Engineer: What is the target, and where does the binder sit on it?

Analyst: It is a RelE/ParE family toxin from a type II toxin-antitoxin system in Kaistella sp. The site spans two helices, the loop between them and a neighbouring strand. Every structure and binding effect here is computed, not measured.

Engineer: The target sequence is: MEFRVKLSDKAKNDFQNILNFYEPIREGLGFEVQDEVLTYLDSLKNDAYIYQKRIEDIRSCFTKRFHFGIFYFIDETEKIIRVIGIINTKEDIQKIKNRYKK

The starting design, an 87-residue minibinder, is: QSSRAFIRSLLRGLARFLARLARRLRRRGDPESARRVEAVAERVRAAEADPSIDVEETFEQAERVLRDHPDERAGERFVRRAVRFIQ

Structure prediction before any mutation:
């Protein structure tokens, strides 16, 4: 059974900010990062359970080339993978905790 | 509603990719292919700015032009994945 993947507003901002951060370094680099992240987001539709829980019910997968963490939880009732963060592993992971709390 | 911000981000990344491809094609001496790619890039930018433009058709137009440039497989893969996310 395939789950749908939905990004929170903050995760959408994370994804958009990839262009803002990487394009000044080198034209086209932001696209490469976004493409890799999108690859992993797409894989969650069928593979979300293979990644370990890191914080309570929040699971994470990590992109291979650019080392982004994709943080999500599984909404079993709605059959939705809810992505709450897309951050470089150099950033403080505690910001993901703050997004998960009510 | 917030889906529009994600779609705009996808369109923005794609438009920049297509613009780079067009510049490479001009440098390689293929201005006819560059013009075709530039036309699609303009449509992608228009869809980013105007929500009344059909985004799925815009991505499909980009996919078709990218098929003519198989050494740019990253662009074609990106478009296919983007279409899947426009649920």
């Amino acid at each position: 059974m395939e789950f749908r993947v939905k990004l929170s507003d903050k995760a959408k901002n994370d994804f958009q900010n990839i262009l803002n951060f990487y394009e000044p370094i080198r034209e086209g680099l932001g696209f490469e990062v976004q493409d890799e992240v999108l690859t992993y987001l797409d894989s969650l539709k069928n593979d979300a359970y293979i990644y370990q829980k890191r914080i309570e019910d929040i699971r994470s997968c990590f992109t291979k080339r650019f080392h982004f963490g994709i943080f999500y939880f599984i909404d079993e009732t709605e059959k939705i993978i809810r992505v709450i963060g897309i951050i470089n592993t150099k950033e403080d992971i505690q910001k993901i905790k703050n997004r998960y709390k009510k | 509603q917030s889906s529009r911000a994600f779609i705009r981000s996808l369109l923005r990344g794609l438009a920049r990719f297509l613009a780079r491809l067009a510049r490479r094609l001009r440098r390689r001496g293929d201005p006819e292919s560059a013009r075709r790619v530039e036309a699609v890039a303009e449509r992608v930018r228009a869809a980013e700015a105007d929500p009344s433009i059909d985004v799925e058709e815009t991505f499909e137009q980009a996919e078709r032009v990218l098929r003519d440039h198989p050494d740019e497989r990253a662009g074609e893969r990106f478009v296919r994945r983007a279409v899947r996310f426009i649920q």

What would you expect the binder mutation F6L to do to binding?

Analyst: Probably weaken it greatly. F6, in the binder's first helix, rests against the target's L7, K12 and F15. With leucine there is no reliable predicted complex, perhaps because it covers less of that surface than a flat ring.

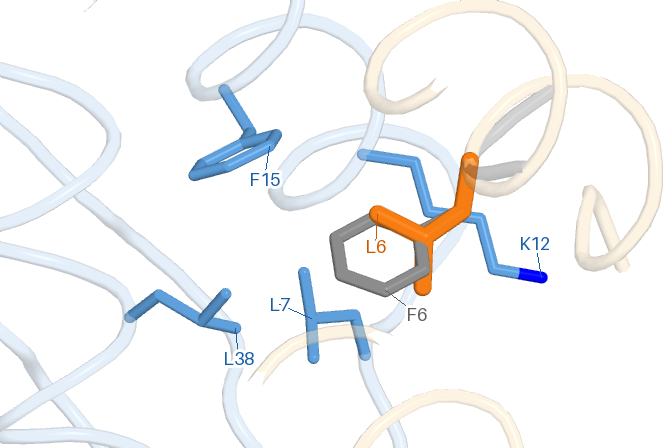
F6L overlaid on the starting pose near target L7, K12, F15 and L38, with the old side chain gray, the new orange and target residues blue. Only one of the repeated predictions is pictured each time, with dashes for its possible hydrogen bonds; the discussion ignores those that don't recur across predictions.

Engineer: Rate F6W as a change to binding.

Analyst: Very harmful, most likely. Tryptophan keeps an aromatic face, yet the binder has no convincing placement. Its double ring may be too bulky for the space beside target F15.

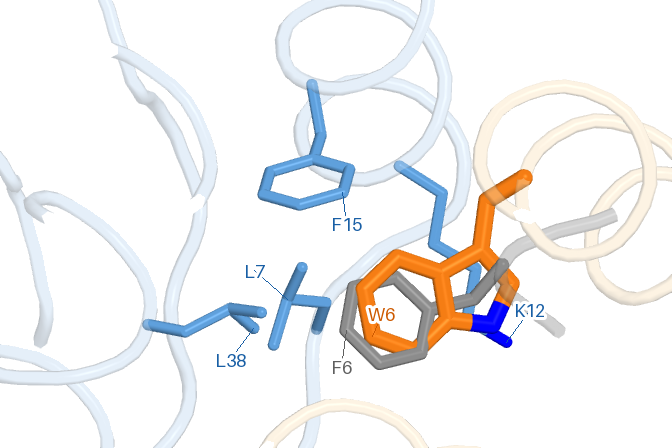
F6W near target L7, K12, F15 and L38.

Engineer: How would you describe the impact of F6M?

Analyst: Strongly negative, most likely. Methionine is hydrophobic and flexible, but the binding mode again becomes uncertain. Shape seems to matter here as well as greasiness.

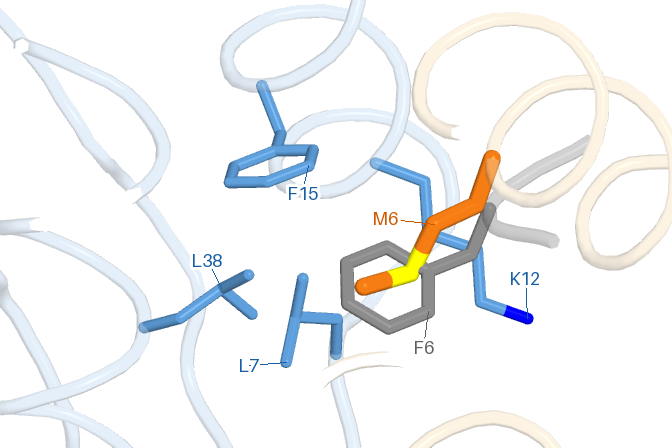
F6M near target L7, K12, F15 and L38.

Engineer: What should L14D do to binding?

Analyst: Probably weaken it. Binder L14 only grazes target F31, and aspartate makes no lasting contact. The binder shifts: its F17 leaves F31 while its R12 and R16 move onto that ring, and contacts with target L19 and E27 are lost. A charge in this hydrophobic spot may unsettle the first helix.

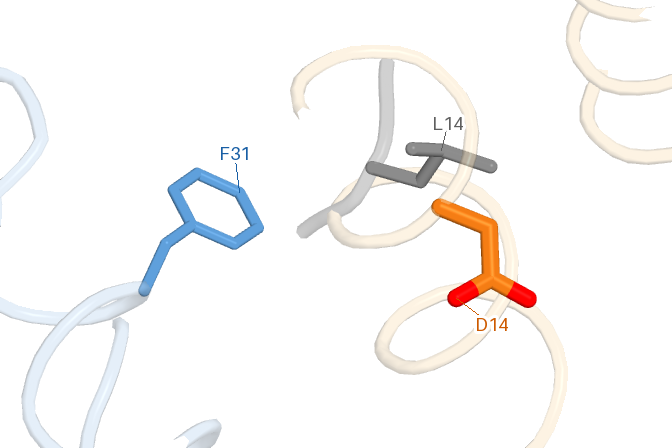
L14D near target F31.

Engineer: How do you rate L10W?

Analyst: Very harmful, in the prediction. Binder L10 lies against target F15, and tryptophan leaves no dependable docked structure. The larger side chain plausibly crowds a surface that leucine already fits.

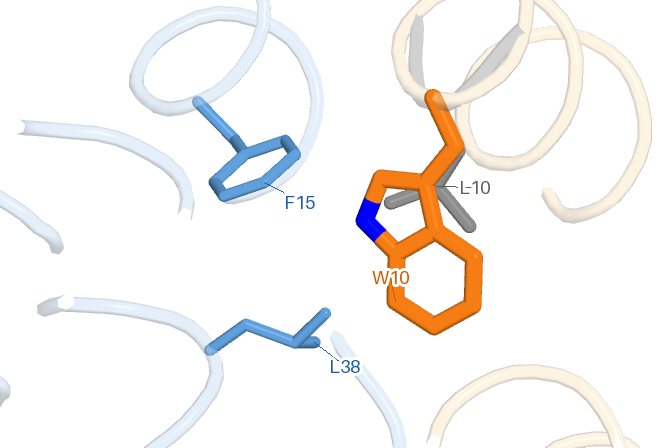
L10W overlaid on the starting pose near target F15 and L38.

Engineer: What impact does G13L have?

Analyst: A strongly negative one, most likely. Binder G13 lightly brushes target L19, F31 and Q34, which might suggest room to fill. But the leucine variant cannot be placed with confidence, so having no side chain may be what lets the helix approach.

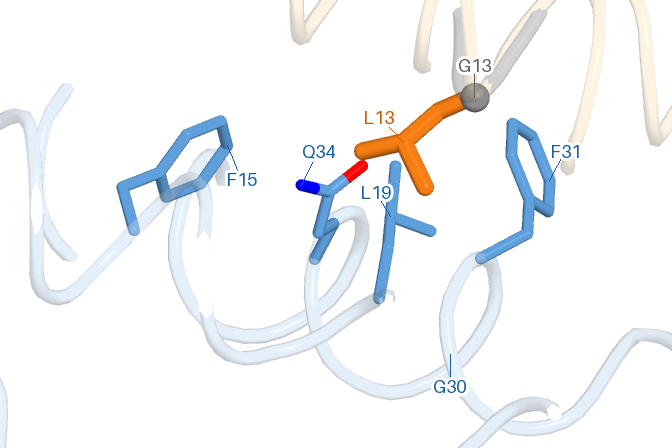
G13L overlaid on the starting pose near target F15, L19, G30, F31 and Q34.

Engineer: And what would you expect from G13V?

Analyst: Probably much weaker binding. Valine is smaller than leucine, but branches next to the backbone and suits helices less well. The complex is again uncertain, consistent with very little room at this position.

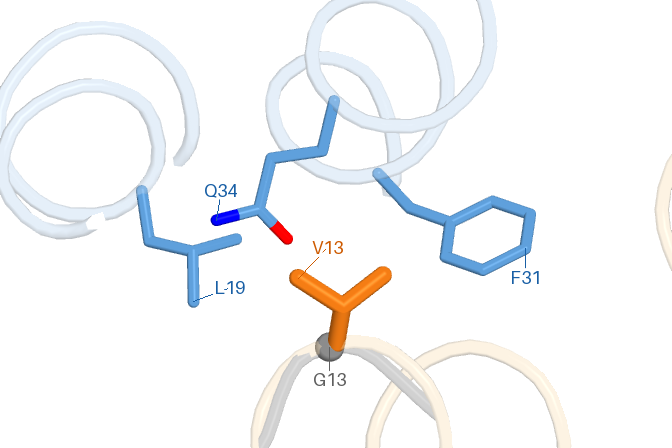
G13V overlaid on the starting pose near target L19, F31 and Q34.

Engineer: Rate F6Y.

Analyst: Very harmful, most likely. Tyrosine adds only a hydroxyl to the ring lying against target L7, K12 and F15, yet no trustworthy arrangement emerges. That polar tip may lack space or a hydrogen-bonding partner.

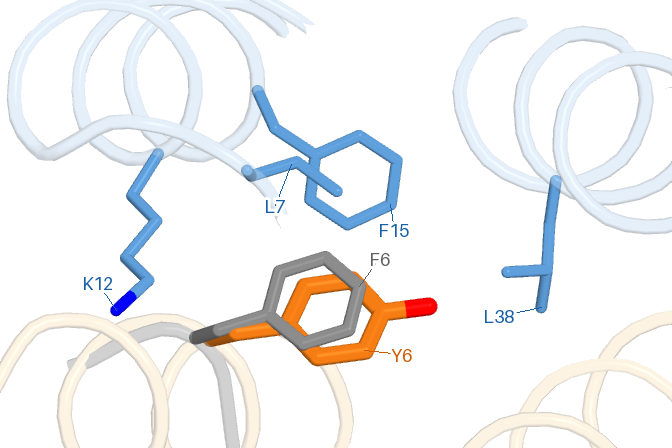
F6Y overlaid on the starting pose near target L7, K12, F15 and L38.

Engineer: How would you describe the effect of A82P?

Analyst: Strongly negative, as modelled. A82, in the binder's fourth helix, just reaches target L38, and with proline the docking is unresolved. Proline cannot donate a backbone hydrogen bond, so it may distort the helix carrying binder F78, R81 and F85.

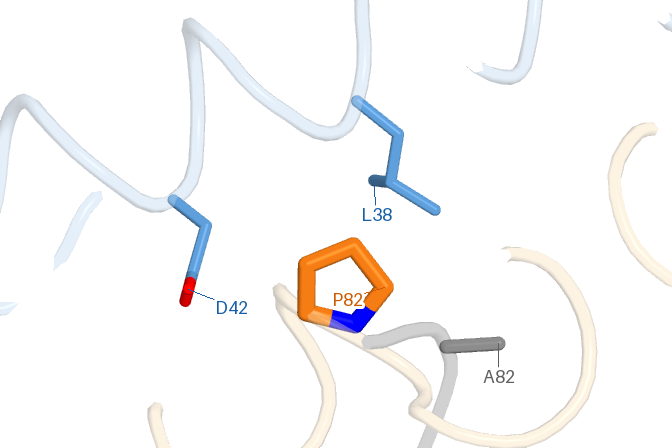
A82P overlaid on the starting pose near target L38 and D42.

Engineer: What do you expect of R23N?

Analyst: Probably a large loss of binding. Binder R23 forms a salt bridge with E27 in the target's loop. Asparagine is short and neutral, so it cannot replace that bridge, and the binder has no clear predicted position.

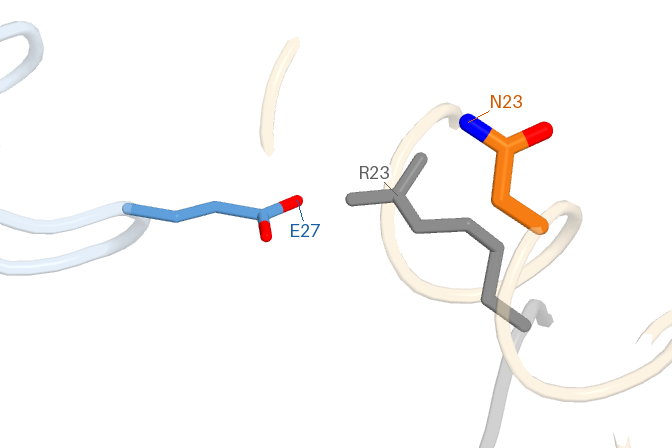
R23N near target E27.

Engineer: How does A74G rate?

Analyst: Beneficial, most likely. Alanine and glycine at this fourth-helix position both only skim target F31 and D35. Elsewhere, binder R77 gains a salt bridge with target D35, and binder R84 a backbone hydrogen bond with target K45. The hydrogen bond from binder S9 to target Q34 now involves backbone. Removing the methyl may let the helix settle differently. The A74G design becomes the current lead, and the next round builds on it.

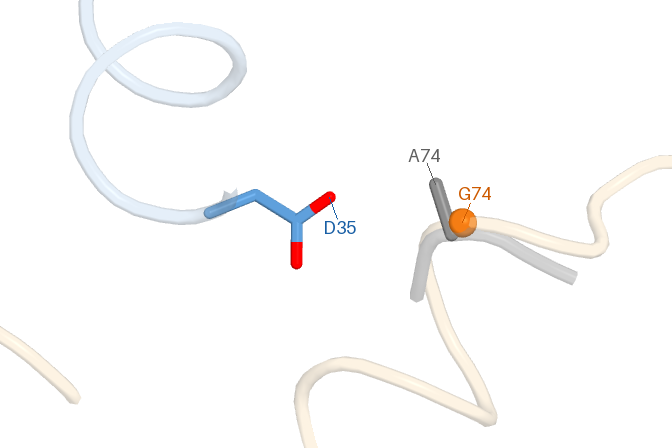
A74G near target D35.

Engineer: What is the impact of S9Q?

Analyst: Strongly negative, most likely. In the current lead, binder S9 nestles against target F15 and Q16 and makes that hydrogen bond with Q34. Glutamine is also polar, but gives no reliable complex, possibly because it is too long for the gap.

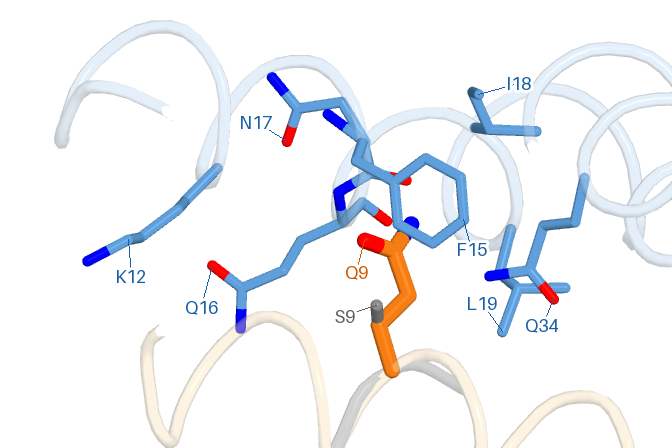
S9Q overlaid on the current lead's pose near target K12, F15, Q16, N17, I18, L19 and Q34.

Engineer: What would F78Y do to binding?

Analyst: Probably weaken it sharply. Binder F78 lies along one target helix, touching F31, Q34, D35 and L38. Tyrosine leaves the placement in doubt. Despite the polar neighbours, the hydroxyl may not fit or may be costly to bury.

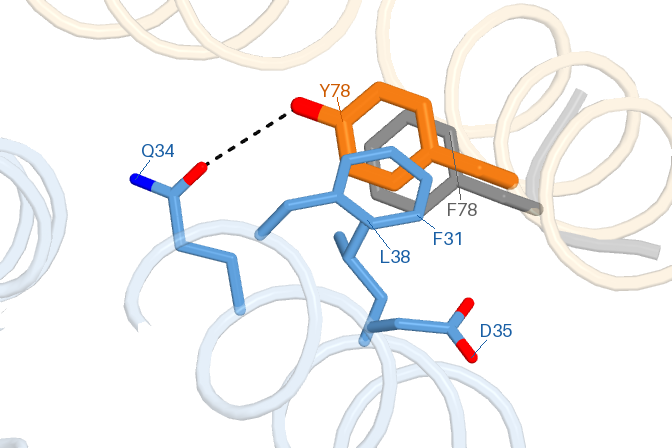
F78Y near target F31, Q34, D35 and L38.

Engineer: Give me a rating for R23Q.

Analyst: Harmful, most likely. The salt bridge with target E27 dwindles to a faint contact. Glutamine reaches further than asparagine and keeps a defined complex, though it is tested on a different lead. Both results suggest that the positive charge matters.

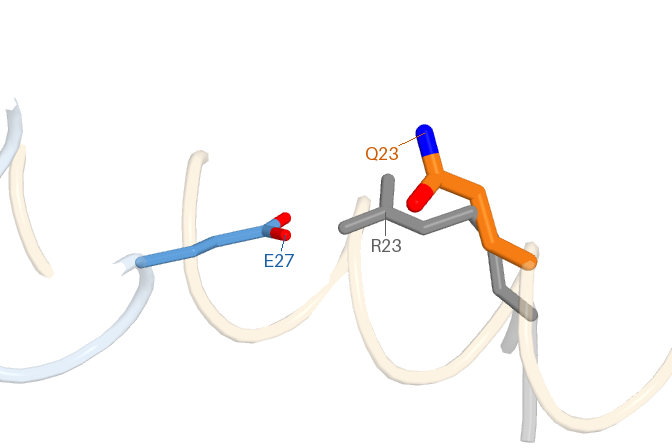
R23Q near target E27.

Engineer: How would you describe F17I's effect?

Analyst: Strongly negative, by prediction. Binder F17 leans on target F31, ring against ring. With isoleucine no convincing binding mode appears, perhaps because its shorter, branched side chain cannot reproduce that contact.

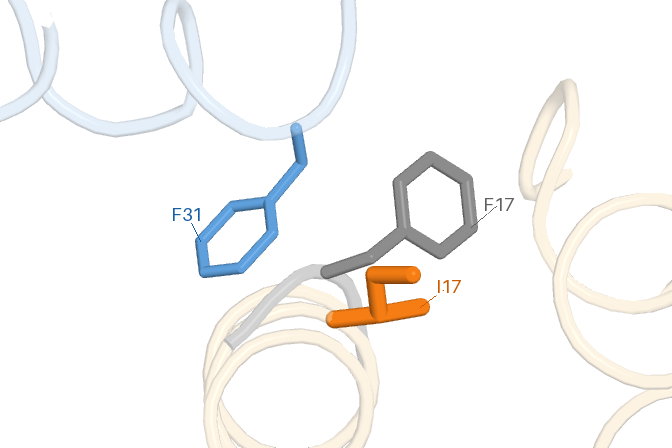
F17I near target F31.

Engineer: What would you expect from F85L?

Analyst: Probably much stronger binding. In the current lead, F85, at the end of the binder's fourth helix, touches target V5, L7, L38 and L41. Leucine gives up L7 and keeps the others. Binder F6 now reaches target L38, binder R81 rests against target D42, and binder R84 gains a salt bridge with target E2, while binder S9 leaves target Q16. The smaller side chain may let both helices seat better. A74G+F85L becomes the current lead.

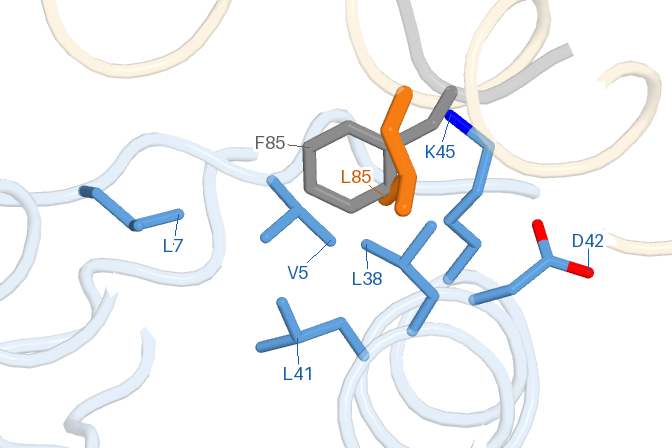
F85L near target V5, L7, L38, L41, D42 and K45.

Engineer: Rate R81F.

Analyst: Very harmful, most likely. Binder R81 lies across target L38, T39 and D42, forming a salt bridge with D42. Phenylalanine touches the same residues but cannot pair with the acid. Binder F6 also loses target L38, and binder S9 trades its contacts with target F15 and Q34 for Q16. Binder R84 ends up near the like charge of target K45. Hydrophobic contact apparently cannot replace the charge pair.

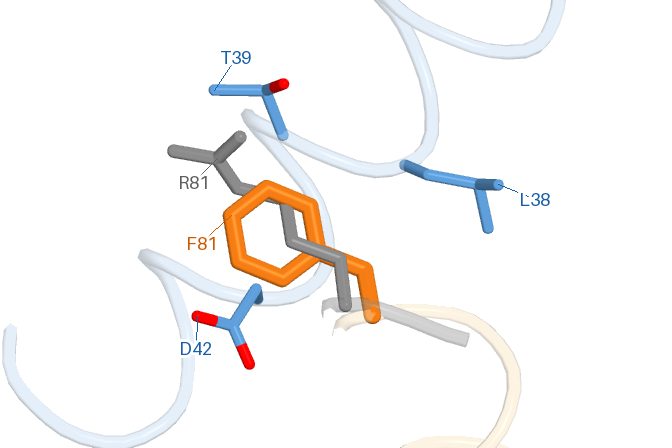
R81F near target L38, T39 and D42.

Engineer: Which design comes out best overall?

Analyst: A74G+F85L, which has a confidently modelled interface and is predicted to bind much better than the start. Its sequence is: QSSRAFIRSLLRGLARFLARLARRLRRRGDPESARRVEAVAERVRAAEADPSIDVEETFEQAERVLRDHPDERGGERFVRRAVRLIQ

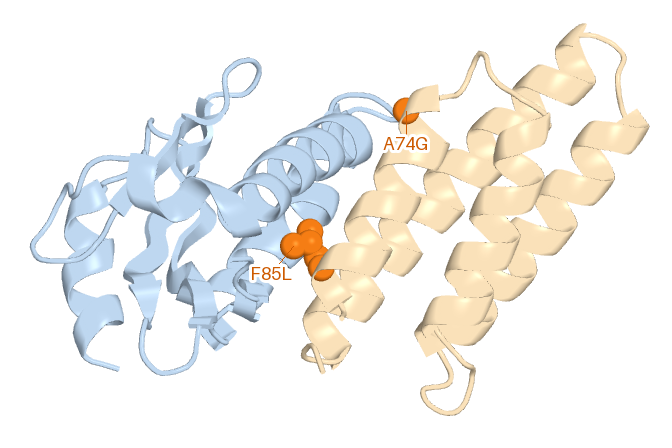
The final complex, with the target pale blue, the binder pale orange and the side chains that differ from the start as orange spheres.

Engineer: So what does this target want from a binder?

Analyst: The predictions favor a closely fitted hydrophobic centre. Binder F6 and L10 meet target F15 and L38, binder F17 meets target F31, and binder F78 spans target F31 to L38. Plain phenylalanine is preferred over every replacement tried at 6, 17 and 78, whereas leucine does better at 85, against target V5, L38 and L41. Small residues are favored at binder positions 9, 13 and 74.

Around that centre, the predictions favor arginines facing the target's acids: R23 with E27, R77 with D35, R81 with D42, and R84 with E2 and D42. Only R23 and R81 are tested by mutation. The changes to avoid are extra bulk at binder positions 9, 10 and 13, hydroxyls on F6 or F78, an acid at 14, proline at 82, and loss of the positive charge at 23 or 81.